The starting design was a 125-residue nanobody set against the strands of a pilin from Gammaproteobacteria, with all three of its CDR loops making contact. Every structure and binding outcome here came from a prediction model, and none was measured at the bench.

Target sequence: MAKSQVSRAVSESGSLKTVIEDCLNNGKTTVGEAAGECAIGATGSNILDGAAQSGETLAAGTGVPQVTLANTGAATIVATFGNSASTALKSTPTTVTWTRTTDGTWTCESTAAEKYNSSACPAA

Starting nanobody: QVQLQESGGGLVQAGGSLRLSCAASGRTSKLKAMGWFRQAPGKEREFVATINLAIDVTYYTDSVKGRFTISRDNAKNTVYLQMNSLKPDDTAVYYCAAATIMYPTYLRPSEYDYWGQGTQVTVSS

Here is the predicted structure of the unmutated complex.
Amino acid sequence: MAKSQVSRAVSESGSLKTVIEDCLNNGKTTVGEAAGECAIGATGSNILDGAAQSGETLAAGTGVPQVTLANTGAATIVATFGNSASTALKSTPTTVTWTRTTDGTWTCESTAAEKYNSSACPAA
Amino acid sequence: QVQLQESGGGLVQAGGSLRLSCAASGRTSKLKAMGWFRQAPGKEREFVATINLAIDVTYYTDSVKGRFTISRDNAKNTVYLQMNSLKPDDTAVYYCAAATIMYPTYLRPSEYDYWGQGTQVTVSS
């Protein structure tokens, strides 16, 4: 269960790369719902914690990854396990993080136990 | 496994400037953020400024915005706090802190794993 949930978190958080690329291409470096801000539009996940960042209404028992943008084009996506995630992923704070460099390269890392991680998102 | 050493504190007149430094040593390659907190006598330790070392995003408490600047060296194991236009209310022990876990924000002391011993900043009127 924990291994499949880590894989889900990697995929769910990784799906936000596209909206971030679009925002950065349009010069939007602040996450929010106002004009000129990057509206993330993430769908709630029952294995993540995290409040909506751009005005989305989330179903009860769900959370979204948290996005931070820099005016340099760097960015992070931090998915924090919560809600219905396995206790193996919640007994200590556990995250999956995507990081975008200023050159546009994305890397992934996970603080979950190594046995739950894939090679695409290695231990932090 | 990470040691933090602050320097640059001292006594300064109101309106003056100080530059604090915090050098990290040991296993610093896993650090995700470094920041500054301060504690005045009889008060709780409060957030001042932080820098996300992965993407260089900075955050400041409202009372220091426009006056304080956090920055880092190229190796990402020393951070600086440039404190301008100092006020008596800025008097406190300033603590450097470092985090090894990626968080959405680094505003809370509980998000930091390592702490320095602190450096005194005293602003006289």
């Amino acid at each position: 269960m924990a291994k499949s949930q880590v894989s889900r978190a990697v995929s769910e958080s990784g799906s936000l790369k596209t909206v971030i690329e679009d925002c950065l291409n349009n010069g939007k470096t602040t996450v929010g719902e106002a004009a000129g801000e990057c509206a993330i539009g993430a769908t709630g996940s029952n294995i993540l914690d995290g409040a909506a960042q751009s005005g989305e209404t989330l179903a009860a028992g769900t959370g979204v990854p948290q996005v931070t943008l820099a005016n340099t084009g760097a960015a992070t996506i931090v998915a924090t396990f919560g809600n219905s995630a396995s206790t193996a992923l919640k007994s200590t704070p556990t995250t999956v993080t995507w990081t975008r460099t200023t050159d546009g390269t994305w890397t992934c890392e996970s603080t979950a136990a190594e046995k739950y991680n894939s090679s695409a998102c290695p231990a932090a | 496994q990470v040691q933090l050493q602050e320097s640059g504190g001292g006594l300064v007149q109101a309106g003056g400037s100080l530059r604090l430094s915090c050098a990290a040593s040991g296993r610093t390659s896993k650090l995700k953020a470094m920041g500054w907190f301060r504690q005045a006598p009889g008060k709780e330790r409060e957030f001042v400024a932080t820098i996300n070392l992965a993407i260089d995003v900075t955050y400041y408490t409202d009372s220091v915005k426009g006056r304080f600047t956090i920055s880092r060296d190229n190796a990402k194991n020393t951070v600086y706090l440039q404190m301008n236009s100092l006020k008596p209310d800025d008097t406190a022990v300033y603590y450097c802190a470092a985090a090894t876990i990626m968080y959405p924000t680094y505003l809370r002391p509980s998000e930091y794993d390592y702490w320095g011993q602190g450096t005194q900043v005293t602003v006289s009127s």

Residues are numbered sequentially along each chain, without an antibody numbering scheme. In the binder's CDR1, Lys30 hydrogen-bonded to the backbone of target Ala124, and Lys32 formed a salt bridge with target Glu109. In CDR2, Ile55 nestled against target Thr68, Ala74, Ala75 and Thr76, while Val57 rested on target Thr68 and Ala70. In CDR3, Met102 lay across target Val78 and Thr97, and Pro104 met target Gln66. Each candidate was made from the baseline, meaning the best design so far.

The first candidate combined V57K, at the valine resting on target Thr68 and Ala70, with Y103N, at a CDR3 tyrosine that grazed target Val78. This variant was predicted to bind the target worse and was dropped. It had no reliable pose from which to read contacts. A charged lysine may have suited the small, partly nonpolar patch poorly, but either mutation could have been responsible.

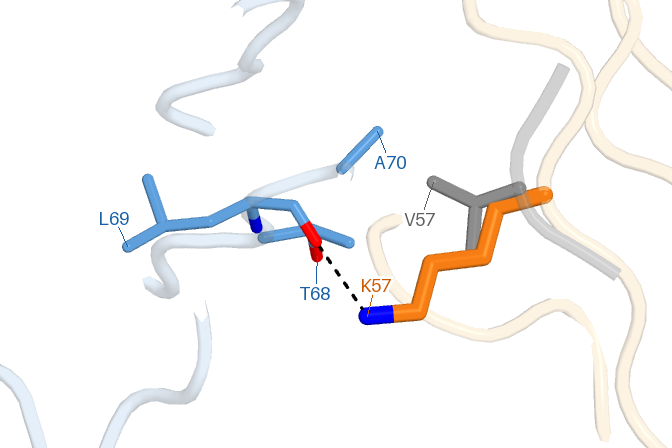
V57K beside target Thr68, Leu69 and Ala70, with the old side chain in gray, the new one in orange and target residues in blue. Each close-up shows one of several predicted models, with close polar atoms joined by dashes; the discussion ignores those that don't recur across predictions.

I55F put an aromatic ring in place of the isoleucine touching target Thr68, Ala74, Ala75 and Thr76. What it produced was much weaker predicted binding, so the isoleucine stayed. The model could no longer place the binder with confidence. A rigid phenyl ring was plausibly too bulky for a spot that fitted a branched aliphatic chain.

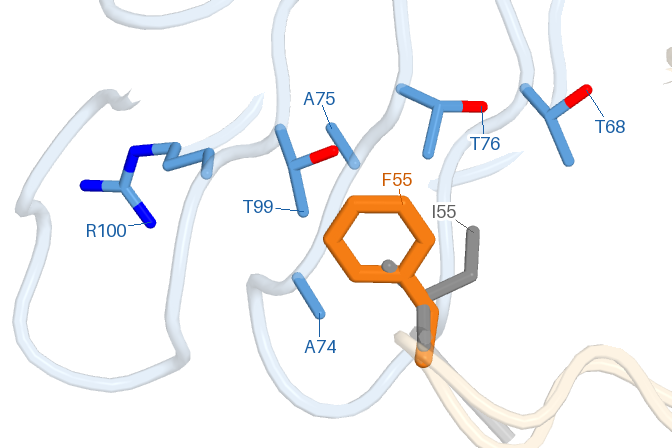
I55F, overlaid on the baseline's pose, with target Thr68, Ala74, Ala75, Thr76, Thr99 and Arg100.

Y59L replaced a CDR2 tyrosine that only brushed target Thr68. Modeling suggested that the binder retained about the same affinity, and the baseline stood. The leucine made no lasting contact with the target, implying that the tyrosine's light touch had contributed little.

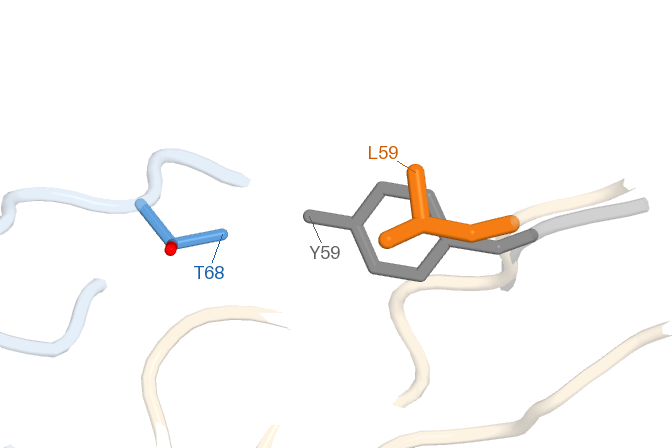
Y59L near target Thr68.

The next candidate changed every loop, with K32R at the salt bridge to target Glu109, V57E against target Thr68 and Ala70, and M102I over target Val78 and Thr97. With these mutations, binding was expected to be badly compromised, and the set was discarded. No dependable pose emerged. This was another loss involving a charge at binder position 57, although the effects could not be separated.

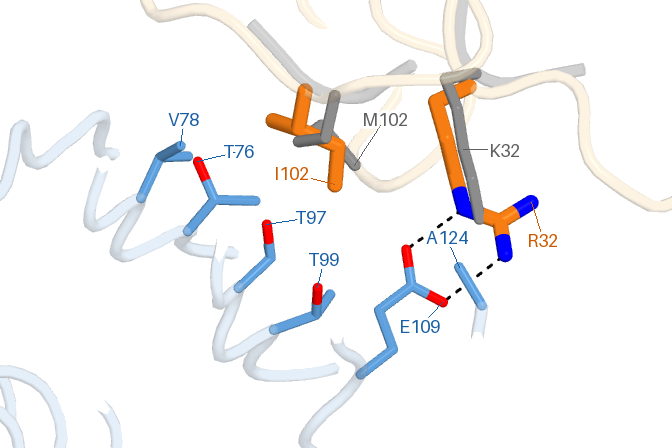
M102I and K32R with target Thr76, Val78, Thr97, Thr99, Glu109 and Ala124.

K32F, N52K and M102H also came together. They replaced the lysine paired with target Glu109, a CDR2 asparagine skimming target Thr76, and the methionine on target Val78 and Thr97. What they did to predicted binding was weaken it sharply, and the baseline was kept. The pose was uncertain. Phenylalanine cannot form a salt bridge, which made K32F a reasonable but unproven suspect.

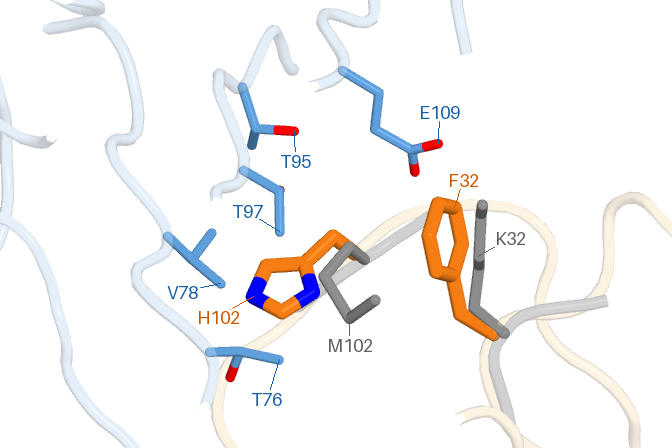
M102H and K32F, overlaid on the baseline's pose, with target Thr76, Val78, Thr95, Thr97 and Glu109.

K32R was then tried alone, exchanging the lysine opposite target Glu109 for another positive residue. The variant was predicted to perform better than the baseline and took its place. Binder Arg32 kept the salt bridge, and binder Met102 picked up contact with target Thr76. Arginine's longer reach and broad guanidinium group may have engaged the carboxylate more favorably. The earlier loss involving K32R therefore probably arose from its companions or from the combination.

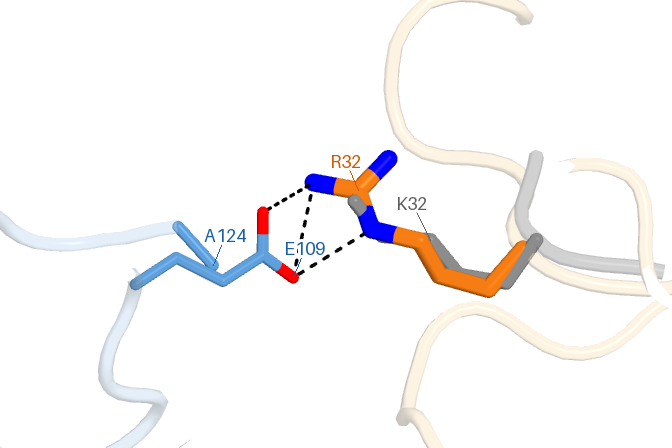
K32R with target Glu109 and Ala124.

I101T changed a CDR3 isoleucine that leaned on target Thr111. This variant was predicted to bind worse and was set aside. The threonine only grazed target Thr95 and Thr111. Nonpolar contact may have been given up for a hydroxyl group that found no good partner.

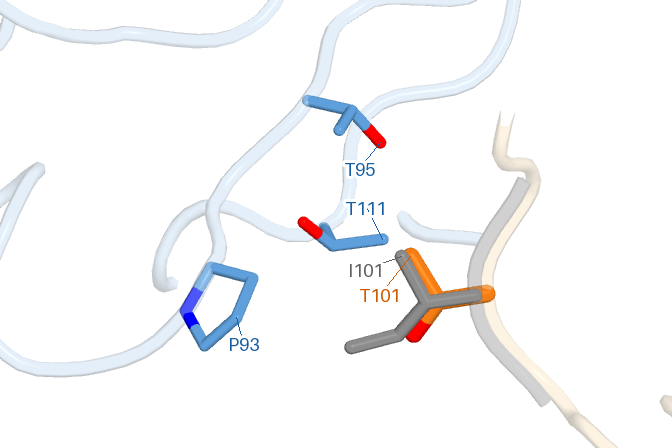
I101T with target Pro93, Thr95 and Thr111.

M102H and T105D altered the CDR3 methionine, now lying on target Thr76 and Thr97, and a threonine with no regular target contact. What the pair produced was tighter predicted binding, and both joined Arg32 in the baseline. Binder His102 rested on target Thr97, while binder Asp105 stayed clear of the target. These contacts did not explain the gain, and neither mutation could be credited alone.

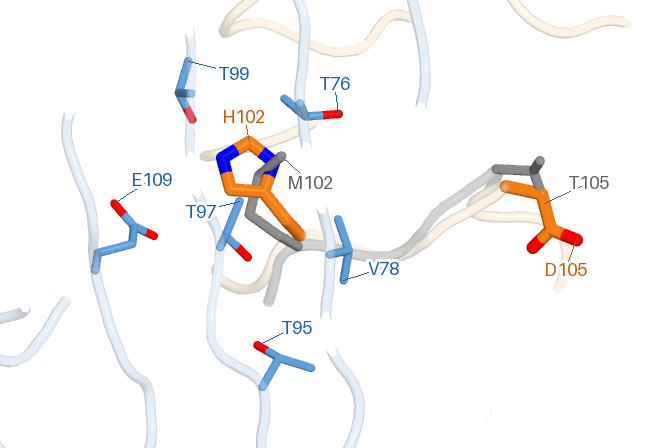
M102H and T105D with target Thr76, Val78, Thr95, Thr97, Thr99 and Glu109.

R108P replaced a CDR3 arginine that had no stable hold on the target. Modeling suggested that the binder lost a great deal of affinity, so the arginine remained. The proline also stayed off the target, although the backbone of binder Pro104 gained a hydrogen bond to target Thr68. The cost was probably indirect, since proline restricts the backbone and could have distorted the loop.

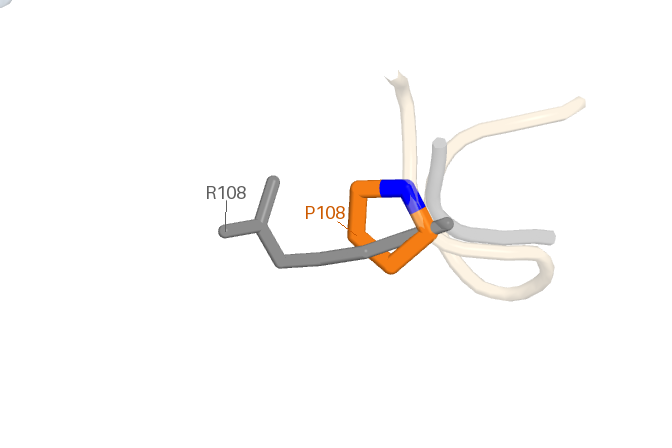
R108P, with no target residue near enough to draw.

Another CDR3 candidate carried I101A, L107Y and E111Y. The isoleucine had been sitting against target Thr95 and Thr111, whereas binder Leu107 and Glu111 had no consistent target partners. With these mutations, binding was expected to improve, and all were carried forward. Binder Ala101 lightly touched target Thr111, binder Tyr111 brushed target Pro93, and binder Tyr107 stayed out of contact. The backbone of binder His102 also gained a hydrogen bond to target Thr95. The small alanine may have let the loop settle against the strand, though the tyrosines could also have contributed.

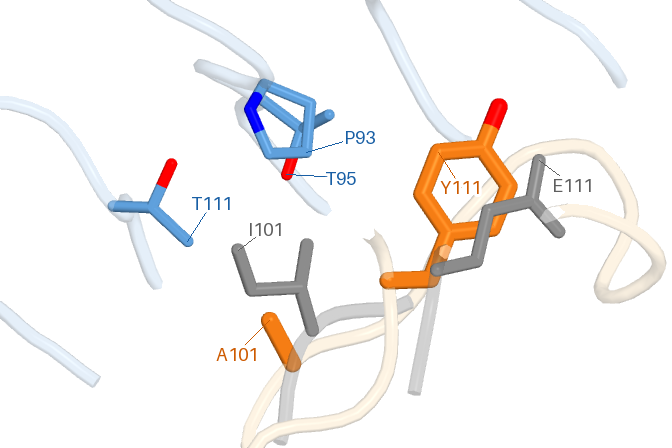
I101A and E111Y with target Pro93, Thr95 and Thr111.

S110E put a negative charge on a CDR3 position whose serine made no persistent target contact. What it did to predicted binding was leave it roughly as it was, and it was not adopted. The glutamate just reached target Pro93, apparently too peripheral a contact to matter.

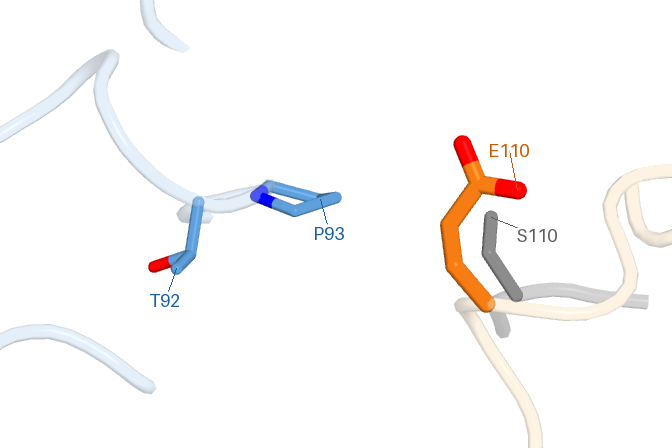
S110E near target Thr92 and Pro93.

V57P returned to the CDR2 valine on target Thr68 and Ala70. In the model, this variant performed far worse than the baseline and was rejected. The proline still met target Thr68 but lost target Ala70. That missing contact, along with proline's backbone constraints, may have spoiled the loop's fit.

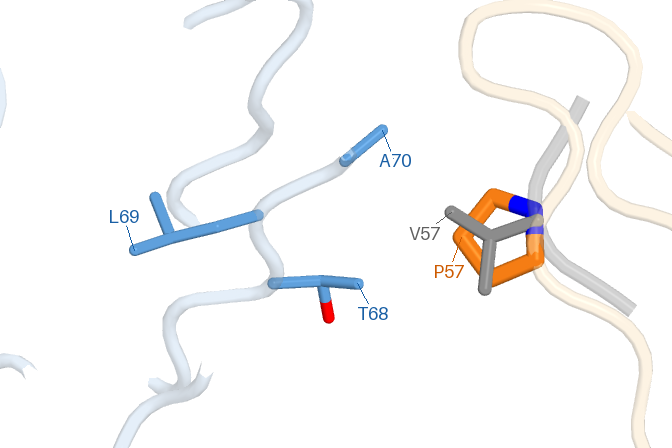
V57P with target Thr68, Leu69 and Ala70.

P104L swapped out the CDR3 proline lying against target Gln66. The variant was predicted to bind less well, so the proline was kept. Leucine preserved that contact, and binder His102 added one with target Val78. The contacts thus offered no clear cause, but the loop may have depended on proline's rigidity here.

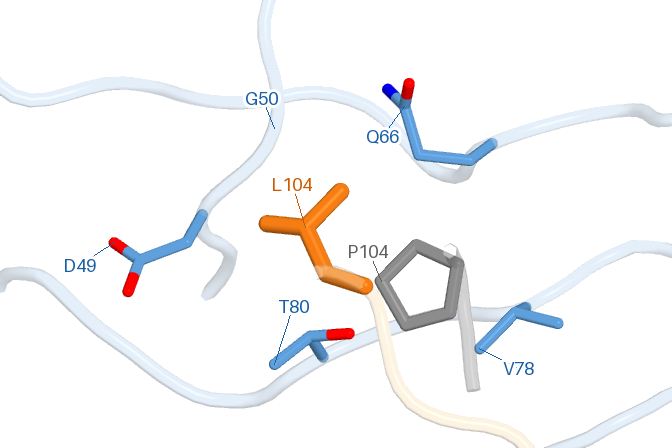
P104L with target Asp49, Gly50, Gln66, Val78 and Thr80.

T100S and P104I changed a CDR3 threonine skimming target Ala124 and the same proline on target Gln66. What they produced was weaker computed binding, and neither was retained. The serine fell out of contact, while the isoleucine reached target Gln66 and Val78. Binder Tyr59 gained a hydrogen bond to target Thr68, and binder His102 touched target Val78. Extra contacts again failed to help, consistent with a shaping role for the proline, although T100S may have shared the blame.

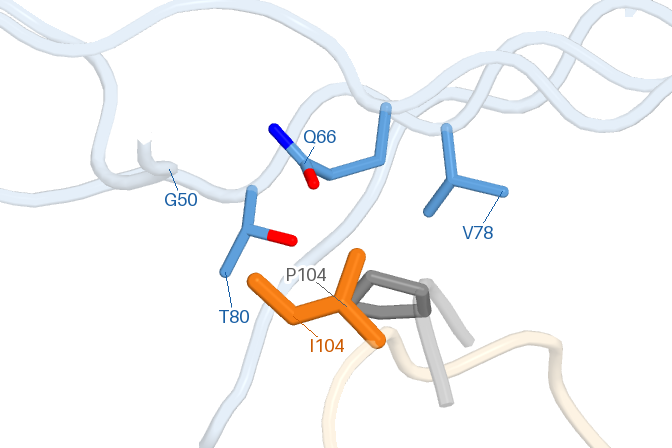
P104I with target Gly50, Gln66, Val78 and Thr80.

Y59W enlarged the CDR2 aromatic residue that brushed target Thr68. Modeling suggested that affinity held about steady, and the baseline kept its tyrosine. Tryptophan lay more fully against target Thr68. Since leucine had lost that contact with similarly little effect, the position appeared to bear little load.

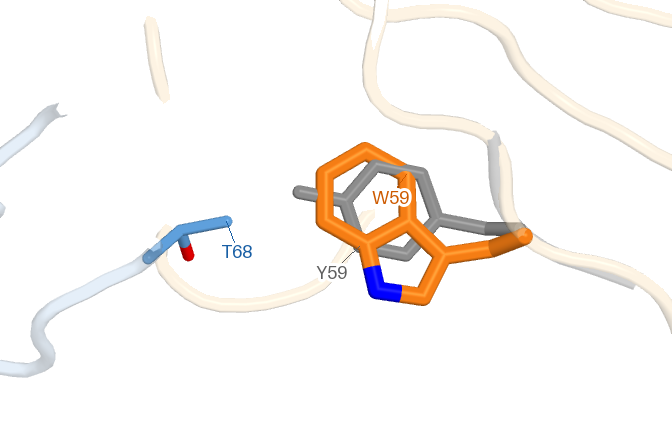
Y59W beside target Thr68.

R32K and H102P restored lysine opposite target Glu109 and replaced the histidine that rested on target Thr97 and bonded through its backbone to target Thr95. Binding was predicted to be severely compromised, and the pair was dropped. The lysine kept the salt bridge, and the proline contacted target Thr76, Val78 and Thr97, but the backbone hydrogen bond vanished. Proline lacks an amide hydrogen and limits loop geometry, either of which could have broken that bond. Undoing the favorable K32R likely added to the cost.

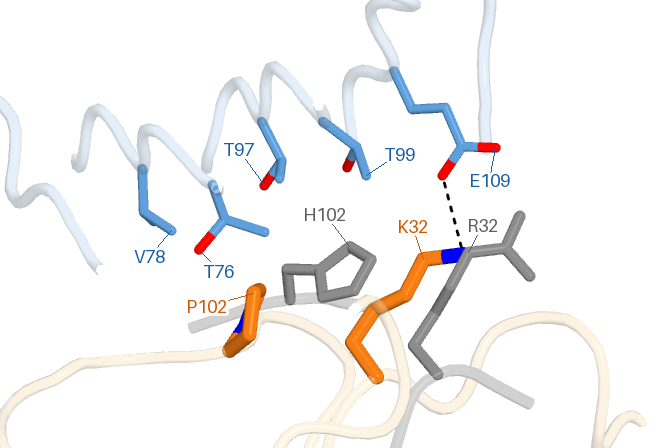
H102P and R32K with target Thr76, Val78, Thr97, Thr99 and Glu109.

T100I and A101N replaced CDR3 neighbors that lightly touched target Ala124 and Thr111, respectively. What they did to predicted binding was weaken it, leaving the baseline unchanged. The isoleucine found no steady partner, and the asparagine pressed against target Thr111. Binder His102 gained a hydrogen bond to target Glu109 but lost its backbone bond to target Thr95. A larger residue at binder position 101 may have nudged the loop away from that bond, though its effect was not isolated.

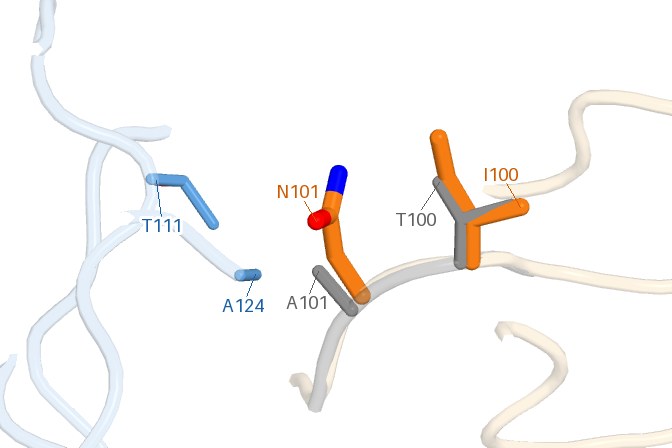
A101N and T100I with target Thr111 and Ala124.

The best design overall carried K32R, I101A, M102H, T105D, L107Y and E111Y, and was predicted to bind far better than the starting nanobody.

Final sequence: QVQLQESGGGLVQAGGSLRLSCAASGRTSKLRAMGWFRQAPGKEREFVATINLAIDVTYYTDSVKGRFTISRDNAKNTVYLQMNSLKPDDTAVYYCAAATAHYPDYYRPSYYDYWGQGTQVTVSS

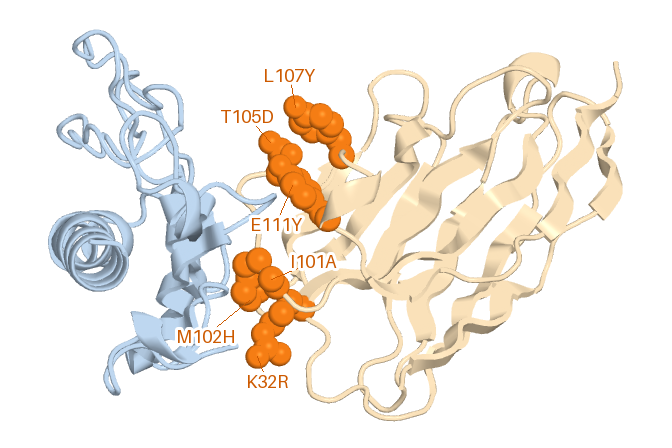
The final complex, with the target in pale blue, the binder in pale orange and side chains that differ from the start as orange spheres.

On this pilin, the predictions favored polar anchors in the binder's CDR1 and compact nonpolar side chains in CDR2. Binder Lys30 held the backbone of target Ala124, though no substitute was tested, and arginine was preferred to lysine at binder position 32, opposite target Glu109. Binder Ile55 and Val57 suited the threonine- and alanine-rich surface around target Thr68.

In CDR3, the predictions favored a small alanine at 101, a histidine at 102 resting on target Thr97 with its backbone bonded to target Thr95, and a proline at 104 against target Gln66. The alanine and histidine each arrived with other mutations, so their individual worth remained uncertain. Binder positions 59 and 110 tolerated the changes tried.

The binder changes that the predictions argued against were phenylalanine at 55, threonine at 101, replacing Pro104, and new prolines at 57 or 108. Charges at 57, asparagine at 101 and proline at 102 also looked unfavorable, but were seen only in combinations. Preserving the loops' fit to the target's strands seemed to matter more than adding contacts.